Designing a minibinder against a Nomurabacteria nuclease domain

The target is the Phage-Barnase-EndoU-ColicinE5/D-RelE like nuclease 2 domain-containing protein from Candidatus Nomurabacteria.

Target sequence: MTSMFDSKNCCLITKNYNGKPTVFTKKQFDLKSKQRPELREKGILDRIKATVEKPSFIYEDYTDRKNRFAYYLYEYKINGKIRYMKVVLVYKKNYLFIITAFRPDYVKERNKTKLLYGTDIE

Starting binder sequence: DKNKSPDERALDRALPRFIAAVKEAAKNGGKFEFTTDGITVPGTVDKSKSMDDHFYVLLLALAAANQ

Predicted starting complex, target first:
Amino acid sequence: MTSMFDSKNCCLITKNYNGKPTVFTKKQFDLKSKQRPELREKGILDRIKATVEKPSFIYEDYTDRKNRFAYYLYEYKINGKIRYMKVVLVYKKNYLFIITAFRPDYVKERNKTKLLYGTDIE
Amino acid sequence: DKNKSPDERALDRALPRFIAAVKEAAKNGGKFEFTTDGITVPGTVDKSKSMDDHFYVLLLALAAANQ
Repeated sequence: MTSMFDSKNCCLITKNYNGKPTVFTKKQFDLKSKQRPELREKGILDRIKATVEKPSFIYEDYTDRKNRFAYYLYEYKINGKIRYMKVVLVYKKNYLFIITAFRPDYVKERNKTKLLYGTDIE
Repeated sequence: DKNKSPDERALDRALPRFIAAVKEAAKNGGKFEFTTDGITVPGTVDKSKSMDDHFYVLLLALAAANQ
């Protein structure tokens, strides 16, 4: 009955920094919002969109270094600690699928996987 | 995570059929209909655009279609 492409159930359809179609479905958003309180913040979809469109840097993700990527966008610095928005995407041939988004405590991939885009400032 | 969501699976199933539809339509006047999950949308091949761009238009059309 329910299509993933009902307009009321698609949270974000955009293009990444390279012009690849990128989608975050409502069902995926709802699933992950149970685990990630950031996804319930007002304006979070605009922050996710900005991260996909103009990331500060991109790392390969550990769990599938070939197909999953972690996009980071610098947001602010508080008490000497840099805060980022992180969006994890799966790369497909002709589109990207957003798995989750949150504000991590640190850049988990730093010095552990390949930096694919941009500059990571510690 | 090894498990795909139903939405990701639906897109993964649709993509190769969509690519085939675009390629076939390009031979035959550039117009087609594409059906997935019970939703049919029209499509038009634009030879100046990439397959990525055609898929983006599909995503917008499917999101606009009402269940």

All structures and binding outcomes here are computed, not measured.

Design 1. Q: Leu62, in the binder's helix 2, rests against target Phe5. What does the swap Leu62Ser do? A: It is predicted to be neutral, so the parent sequence, the best so far, stays. Serine still touches Phe5 and gains a backbone hydrogen bond with target Ser7, which may offset the smaller hydrophobic surface.

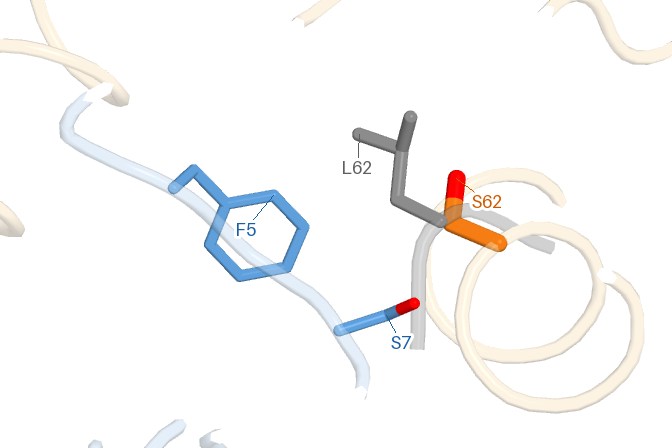
Leu62Ser beside target Phe5 and Ser7, with the old side chain gray, the new one orange and target residues blue. Dashes in these pictures mark polar contacts in a single prediction; only those that persist from model to model count as bonds in the text.

Design 2. Q: Binder Asp52, in helix 2, forms a salt bridge with target Lys20, touches Pro21 and hydrogen-bonds to Asn94. How does Asp52Glu fare? A: Predicted affinity falls, and the swap is dropped. No reliable binding arrangement emerges. The charge is unchanged, so the extra carbon may put the carboxylate out of register with its partners.

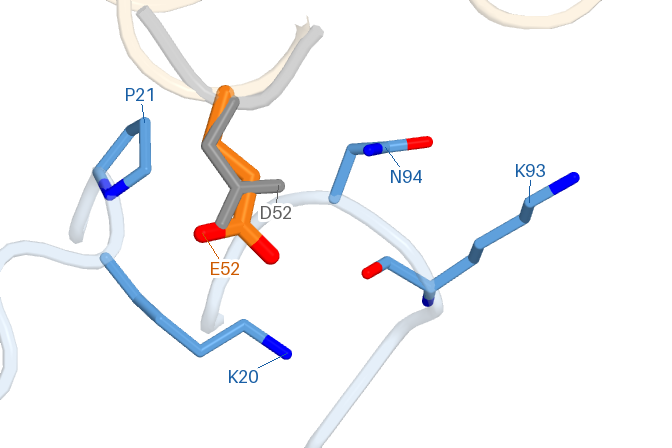
Asp52Glu with target Lys20, Pro21, Lys93 and Asn94.

Design 3. Q: What if Leu62, the binder's contact with target Phe5, is trimmed by Leu62Ala? A: The rank is about the same, and the parent sequence stays. Alanine still reaches Phe5. With serine also tolerated, leucine's bulk seems dispensable here.

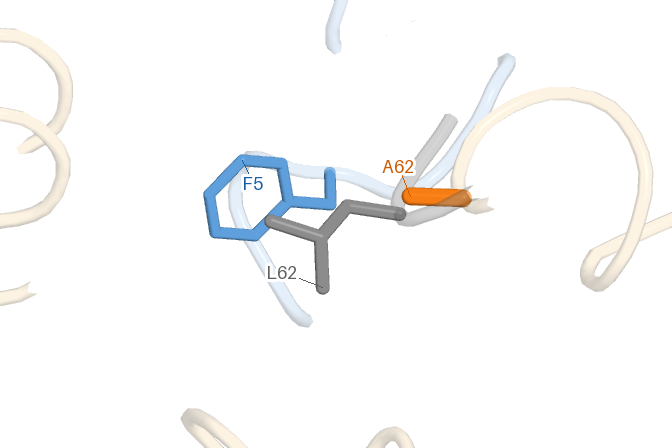
Leu62Ala next to target Phe5.

Design 4. Q: Leu59, in the binder's helix 2, lies against target Ile13. What follows from Leu59Phe? A: The predicted effect is negative, so leucine stays. The model cannot place this binder with confidence. The rigid ring may be hard to fit among its present neighbours.

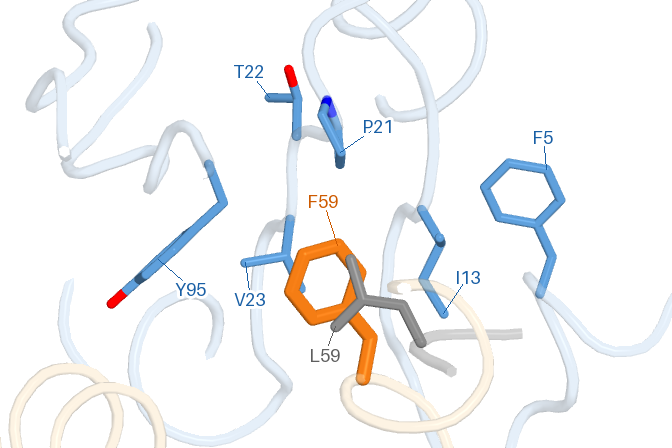
Leu59Phe with target Phe5, Ile13, Pro21, Thr22, Val23 and Tyr95.

Design 5. Q: Binder Leu11, in helix 1, nestles among target Met4, Phe5, Tyr95 and Phe97, while Ala63 in helix 2 grazes target Phe5, Ser7 and Ile13. What do Leu11Trp and Ala63Phe do together? A: The design ranks lower and is set aside. Its docking is uncertain. Two larger rings may crowd the interface, though neither can be blamed individually.

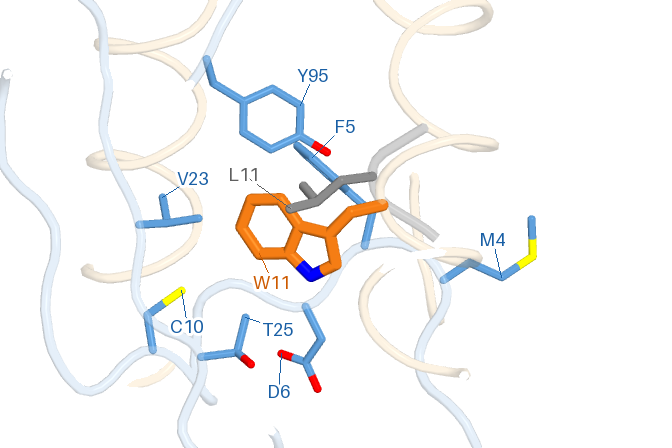
Leu11Trp among target Met4, Phe5, Asp6, Cys10, Val23, Thr25 and Tyr95.

Design 6. Q: Binder Leu59 and Leu60 both contact target Ile13 from helix 2. What happens when Leu59Phe is paired with Leu60Gln? A: The pair is predicted to be neutral and is not kept. Phe59 reaches target Ile13, Val23 and Tyr95, Gln60 only brushes Ile13, and binder Asp12 loses its hydrogen bond to Tyr95. Since Leu59Phe alone ranks lower, glutamine appears to compensate, perhaps by giving the ring room.

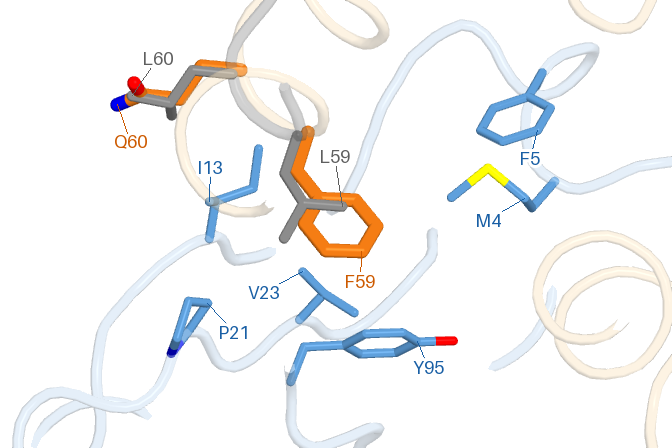
Leu59Phe and Leu60Gln with target Met4, Phe5, Ile13, Pro21, Val23 and Tyr95.

Design 7. Q: Binder Pro16 sits in helix 1 and has no lasting contact with the target. What is the effect of Pro16Ala? A: Predicted affinity rises sharply, and this becomes the parent sequence. Alanine makes no steady contact either, but binder Leu59 now reaches target Val23, and binder Asp52 rests against target Asn94. Proline lacks the backbone NH that a helix uses for hydrogen bonding, so replacing it probably steadies the helix and helps seat the binder.

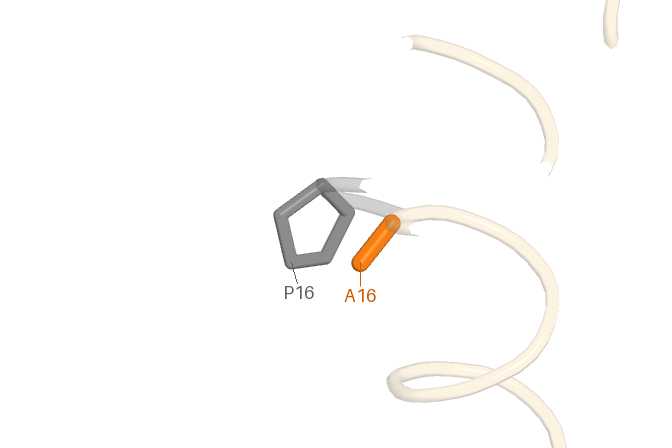
Pro16Ala, with no target residue near enough to be drawn.

Design 8. Q: Binder Ala14, also in helix 1, has no consistent partner on the target. How does Ala14Met compare? A: It is predicted to be beneficial and joins the parent sequence. Met14 lies against target Lys8, as binder Ala10 now does too. The long, flexible methionine plausibly covers the hydrocarbon part of the lysine side chain.

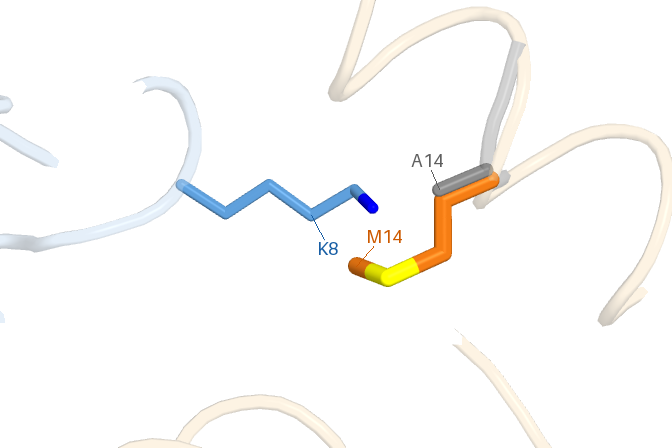
Ala14Met beside target Lys8.

Design 9. Q: Binder Asp12, in helix 1, pairs with target Lys92 and hydrogen-bonds to Tyr95. Binder Asp37, in a loop, now touches target Met4 and Phe5 and forms a salt bridge with Lys8. What comes of Asp12Pro with Asp37Asn? A: The predicted effect is strongly negative, and both are discarded. No dependable complex is modelled. The swaps remove two charges that face lysines and put proline into a helix, and any of these changes could contribute.

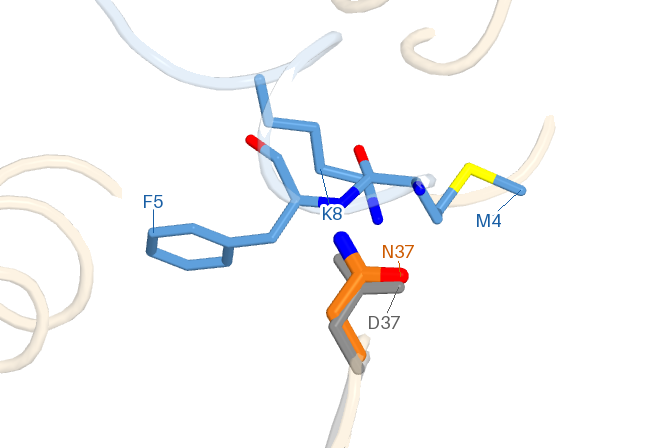
Asp37Asn, overlaid on the parent's pose, with target Met4, Phe5 and Lys8.

Design 10. Q: Ile39, on the binder's strand 2, leans on target Phe5. What does Ile39Glu bring? A: It ranks lower, so isoleucine stays. Glu39 finds no steady partner, and binder Ala10 and Leu11 trade target Lys8 for Phe5. A carboxylate is probably a poor replacement for a hydrophobic group beside that ring.

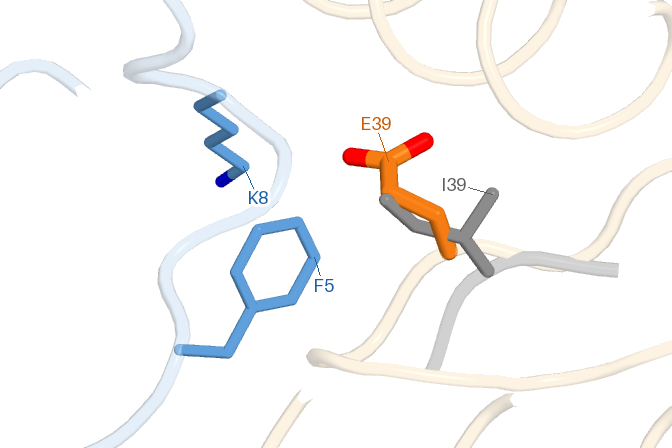
Ile39Glu with target Phe5 and Lys8.

Design 11. Q: The binder's loop residue Asp37 meets target Met4, Phe5 and Lys8. How does Asp37Phe do? A: It is predicted to be deleterious and is not adopted. Phe37 holds no steady contact, and binder Ala10, Leu11 and Met14 all lose target Lys8. The salt bridge may be what holds that lysine against helix 1.

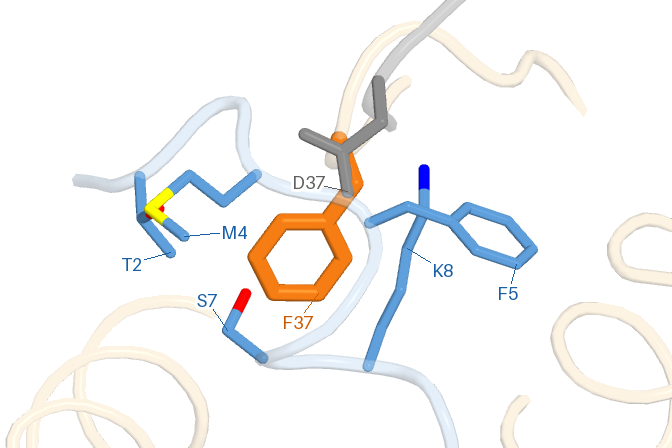
Asp37Phe with target Thr2, Met4, Phe5, Ser7 and Lys8.

Design 12. Q: Binder Tyr56, in helix 2, spans target Ile13, Thr14, Lys15 and Pro21. What results from Tyr56Leu? A: Predicted affinity falls steeply, and tyrosine is retained. Leucine keeps only Lys15 and Pro21, and helix 1 contacts shift toward target Phe5. A broad, flat ring seems needed to cover this strand surface.

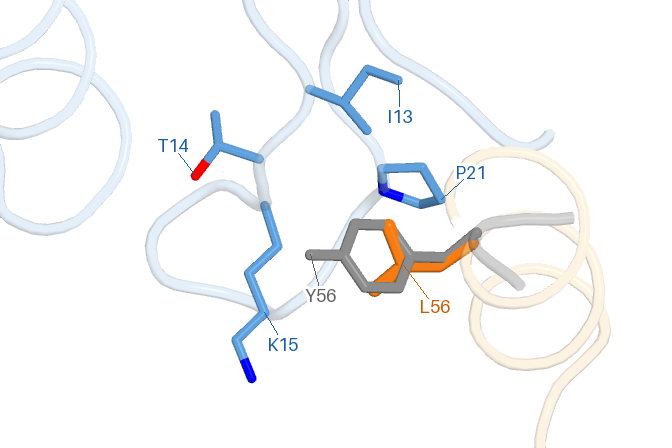
Tyr56Leu with target Ile13, Thr14, Lys15 and Pro21.

Design 13. Q: In the binder's opening loop, Lys4 sits near the like charge of target Lys92, and Ser5 now only skims target Gln28 and Phe97. What do Lys4Met and Ser5Pro do? A: The predicted effect is positive, and both enter the parent sequence. Binder Met4 just grazes Lys92, while Pro5 settles against target Gln28, Phe97 and Ile99. Binder Glu8 gains a backbone hydrogen bond with target Tyr95. Reduced repulsion and better nonpolar packing are both plausible causes, and this design cannot separate them.

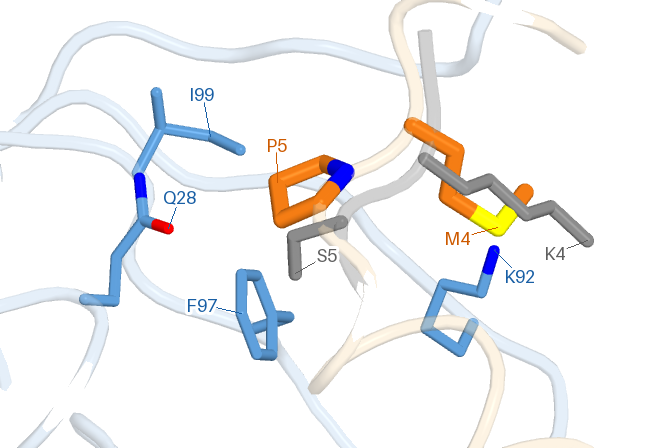
Lys4Met and Ser5Pro with target Gln28, Lys92, Phe97 and Ile99.

Design 14. Q: Binder Thr36, on strand 1, lightly touches target Lys8, and binder Asp52 engages target Lys20, Pro21 and Asn94. How do Thr36Glu and Asp52Phe fare together? A: The design ranks lower, leaving the parent sequence unchanged. Glu36 touches target Phe5 rather than pairing with Lys8. Phe52 contacts all three of aspartate's partners but forms neither the salt bridge nor the hydrogen bond, and binder Asp53 loses its salt bridge to target Lys15. These polar losses may explain the drop, though either swap could be responsible.

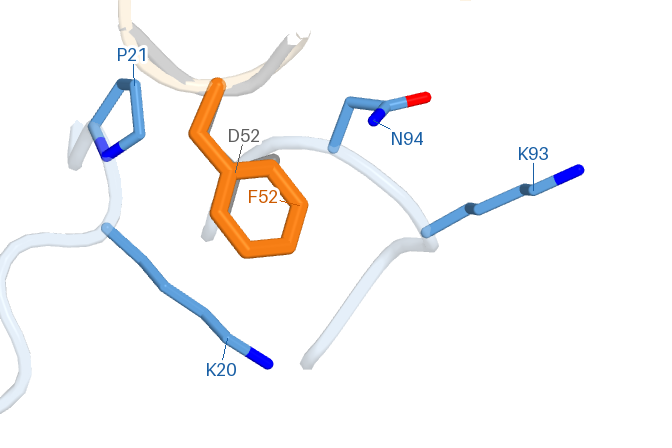
Asp52Phe with target Lys20, Pro21, Lys93 and Asn94.

Design 15. Q: Binder Leu59 now contacts both Ile13 and Val23 of the target. What does Leu59Lys do? A: It is predicted to be strongly deleterious and is dropped. The binder's position on the target becomes uncertain. Burying a charge against two hydrophobic side chains is probably costly, especially on a target already rich in lysines.

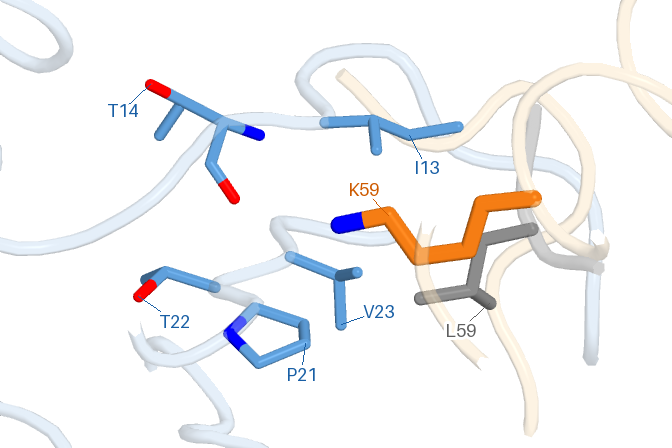
Leu59Lys, overlaid on the parent's pose, with target Ile13, Thr14, Pro21, Thr22 and Val23.

Design 16. Q: Binder Asp52 still links target Lys20, Pro21 and Asn94. What about Asp52Ile on its own? A: It ranks far lower, so aspartate stays. Isoleucine touches Pro21 and Asn94 but makes neither polar bond. The salt bridges from binder Asp53 to target Lys15 and from binder Asp37 to target Lys8 also vanish. Taken with the glutamate and phenylalanine designs, this suggests the site needs both aspartate's charge and its short reach.

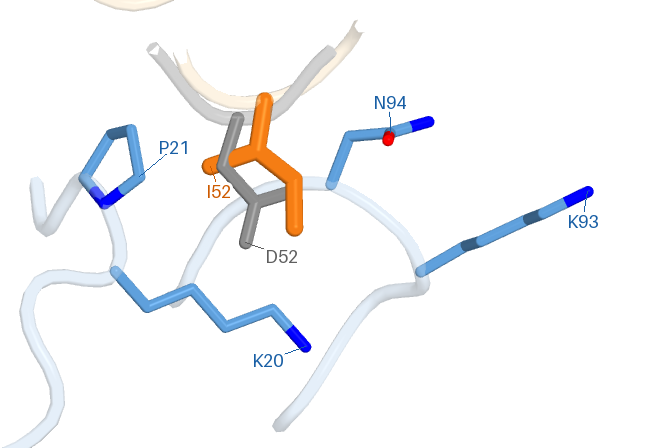
Asp52Ile with target Lys20, Pro21, Lys93 and Asn94.

Design 17. Q: Asn66, at the end of the binder's helix 2, touches target Phe5. How does Asn66Leu compare? A: The swap is predicted to be neutral and is not kept. Leucine contacts target Asn9 instead, apparently exchanging one peripheral contact for another.

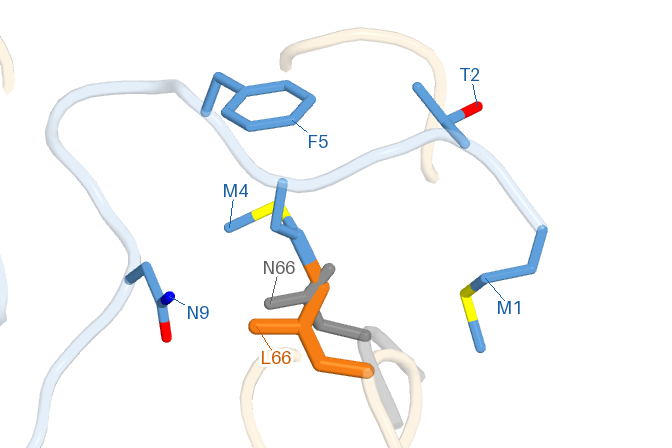
Asn66Leu with target Met1, Thr2, Met4, Phe5 and Asn9.

The best overall is design 13, which carries Lys4Met, Ser5Pro, Ala14Met and Pro16Ala. It ranks far higher than the start in predicted binding, and its interface is modelled with confidence.

Final binder sequence: DKNMPPDERALDRMLARFIAAVKEAAKNGGKFEFTTDGITVPGTVDKSKSMDDHFYVLLLALAAANQ

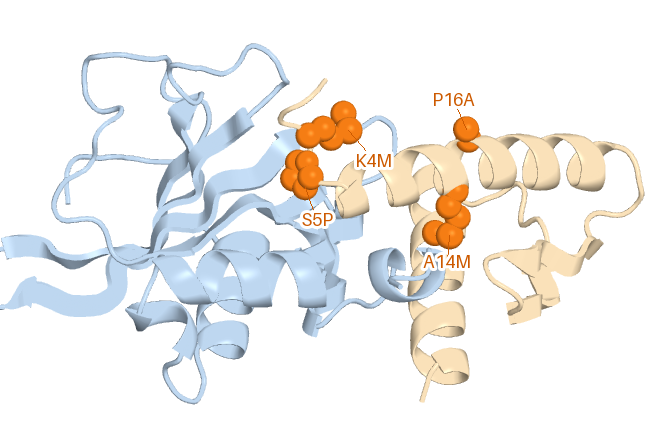
The final complex, with the target pale blue, the binder pale orange and side chains that differ from the start as orange spheres.

The predictions favor a binder that combines hydrophobic packing with acidic side chains facing the target's lysines. On helix 2, they favor tyrosine at 56 over target Ile13 to Lys15 and Pro21, leucine at 59 against target Ile13 and Val23, and aspartate at 52 between target Lys20 and Asn94. Outside the helices, binder Asp37 suits target Lys8, and binder Ile39 suits target Phe5.

On helix 1, they favor alanine over proline at 16 and methionine at 14 against target Lys8, with the Met4 and Pro5 pair in the preceding loop. The final model also has binder Leu11 on target Tyr95 and Phe97, binder Glu8 and Asp12 paired with target Lys92, and binder Asp53 with target Lys15, though no swap tests these individually. Binder positions 62 and 66 appear tolerant.

The predictions argue against charges at 39 or 59, trading Tyr56 for leucine, lengthening Asp52, and hydrophobic replacements for Asp37 or Asp52. They also disfavor large rings at 11 and 63 together, or phenylalanine at 59 without a compensating neighbour.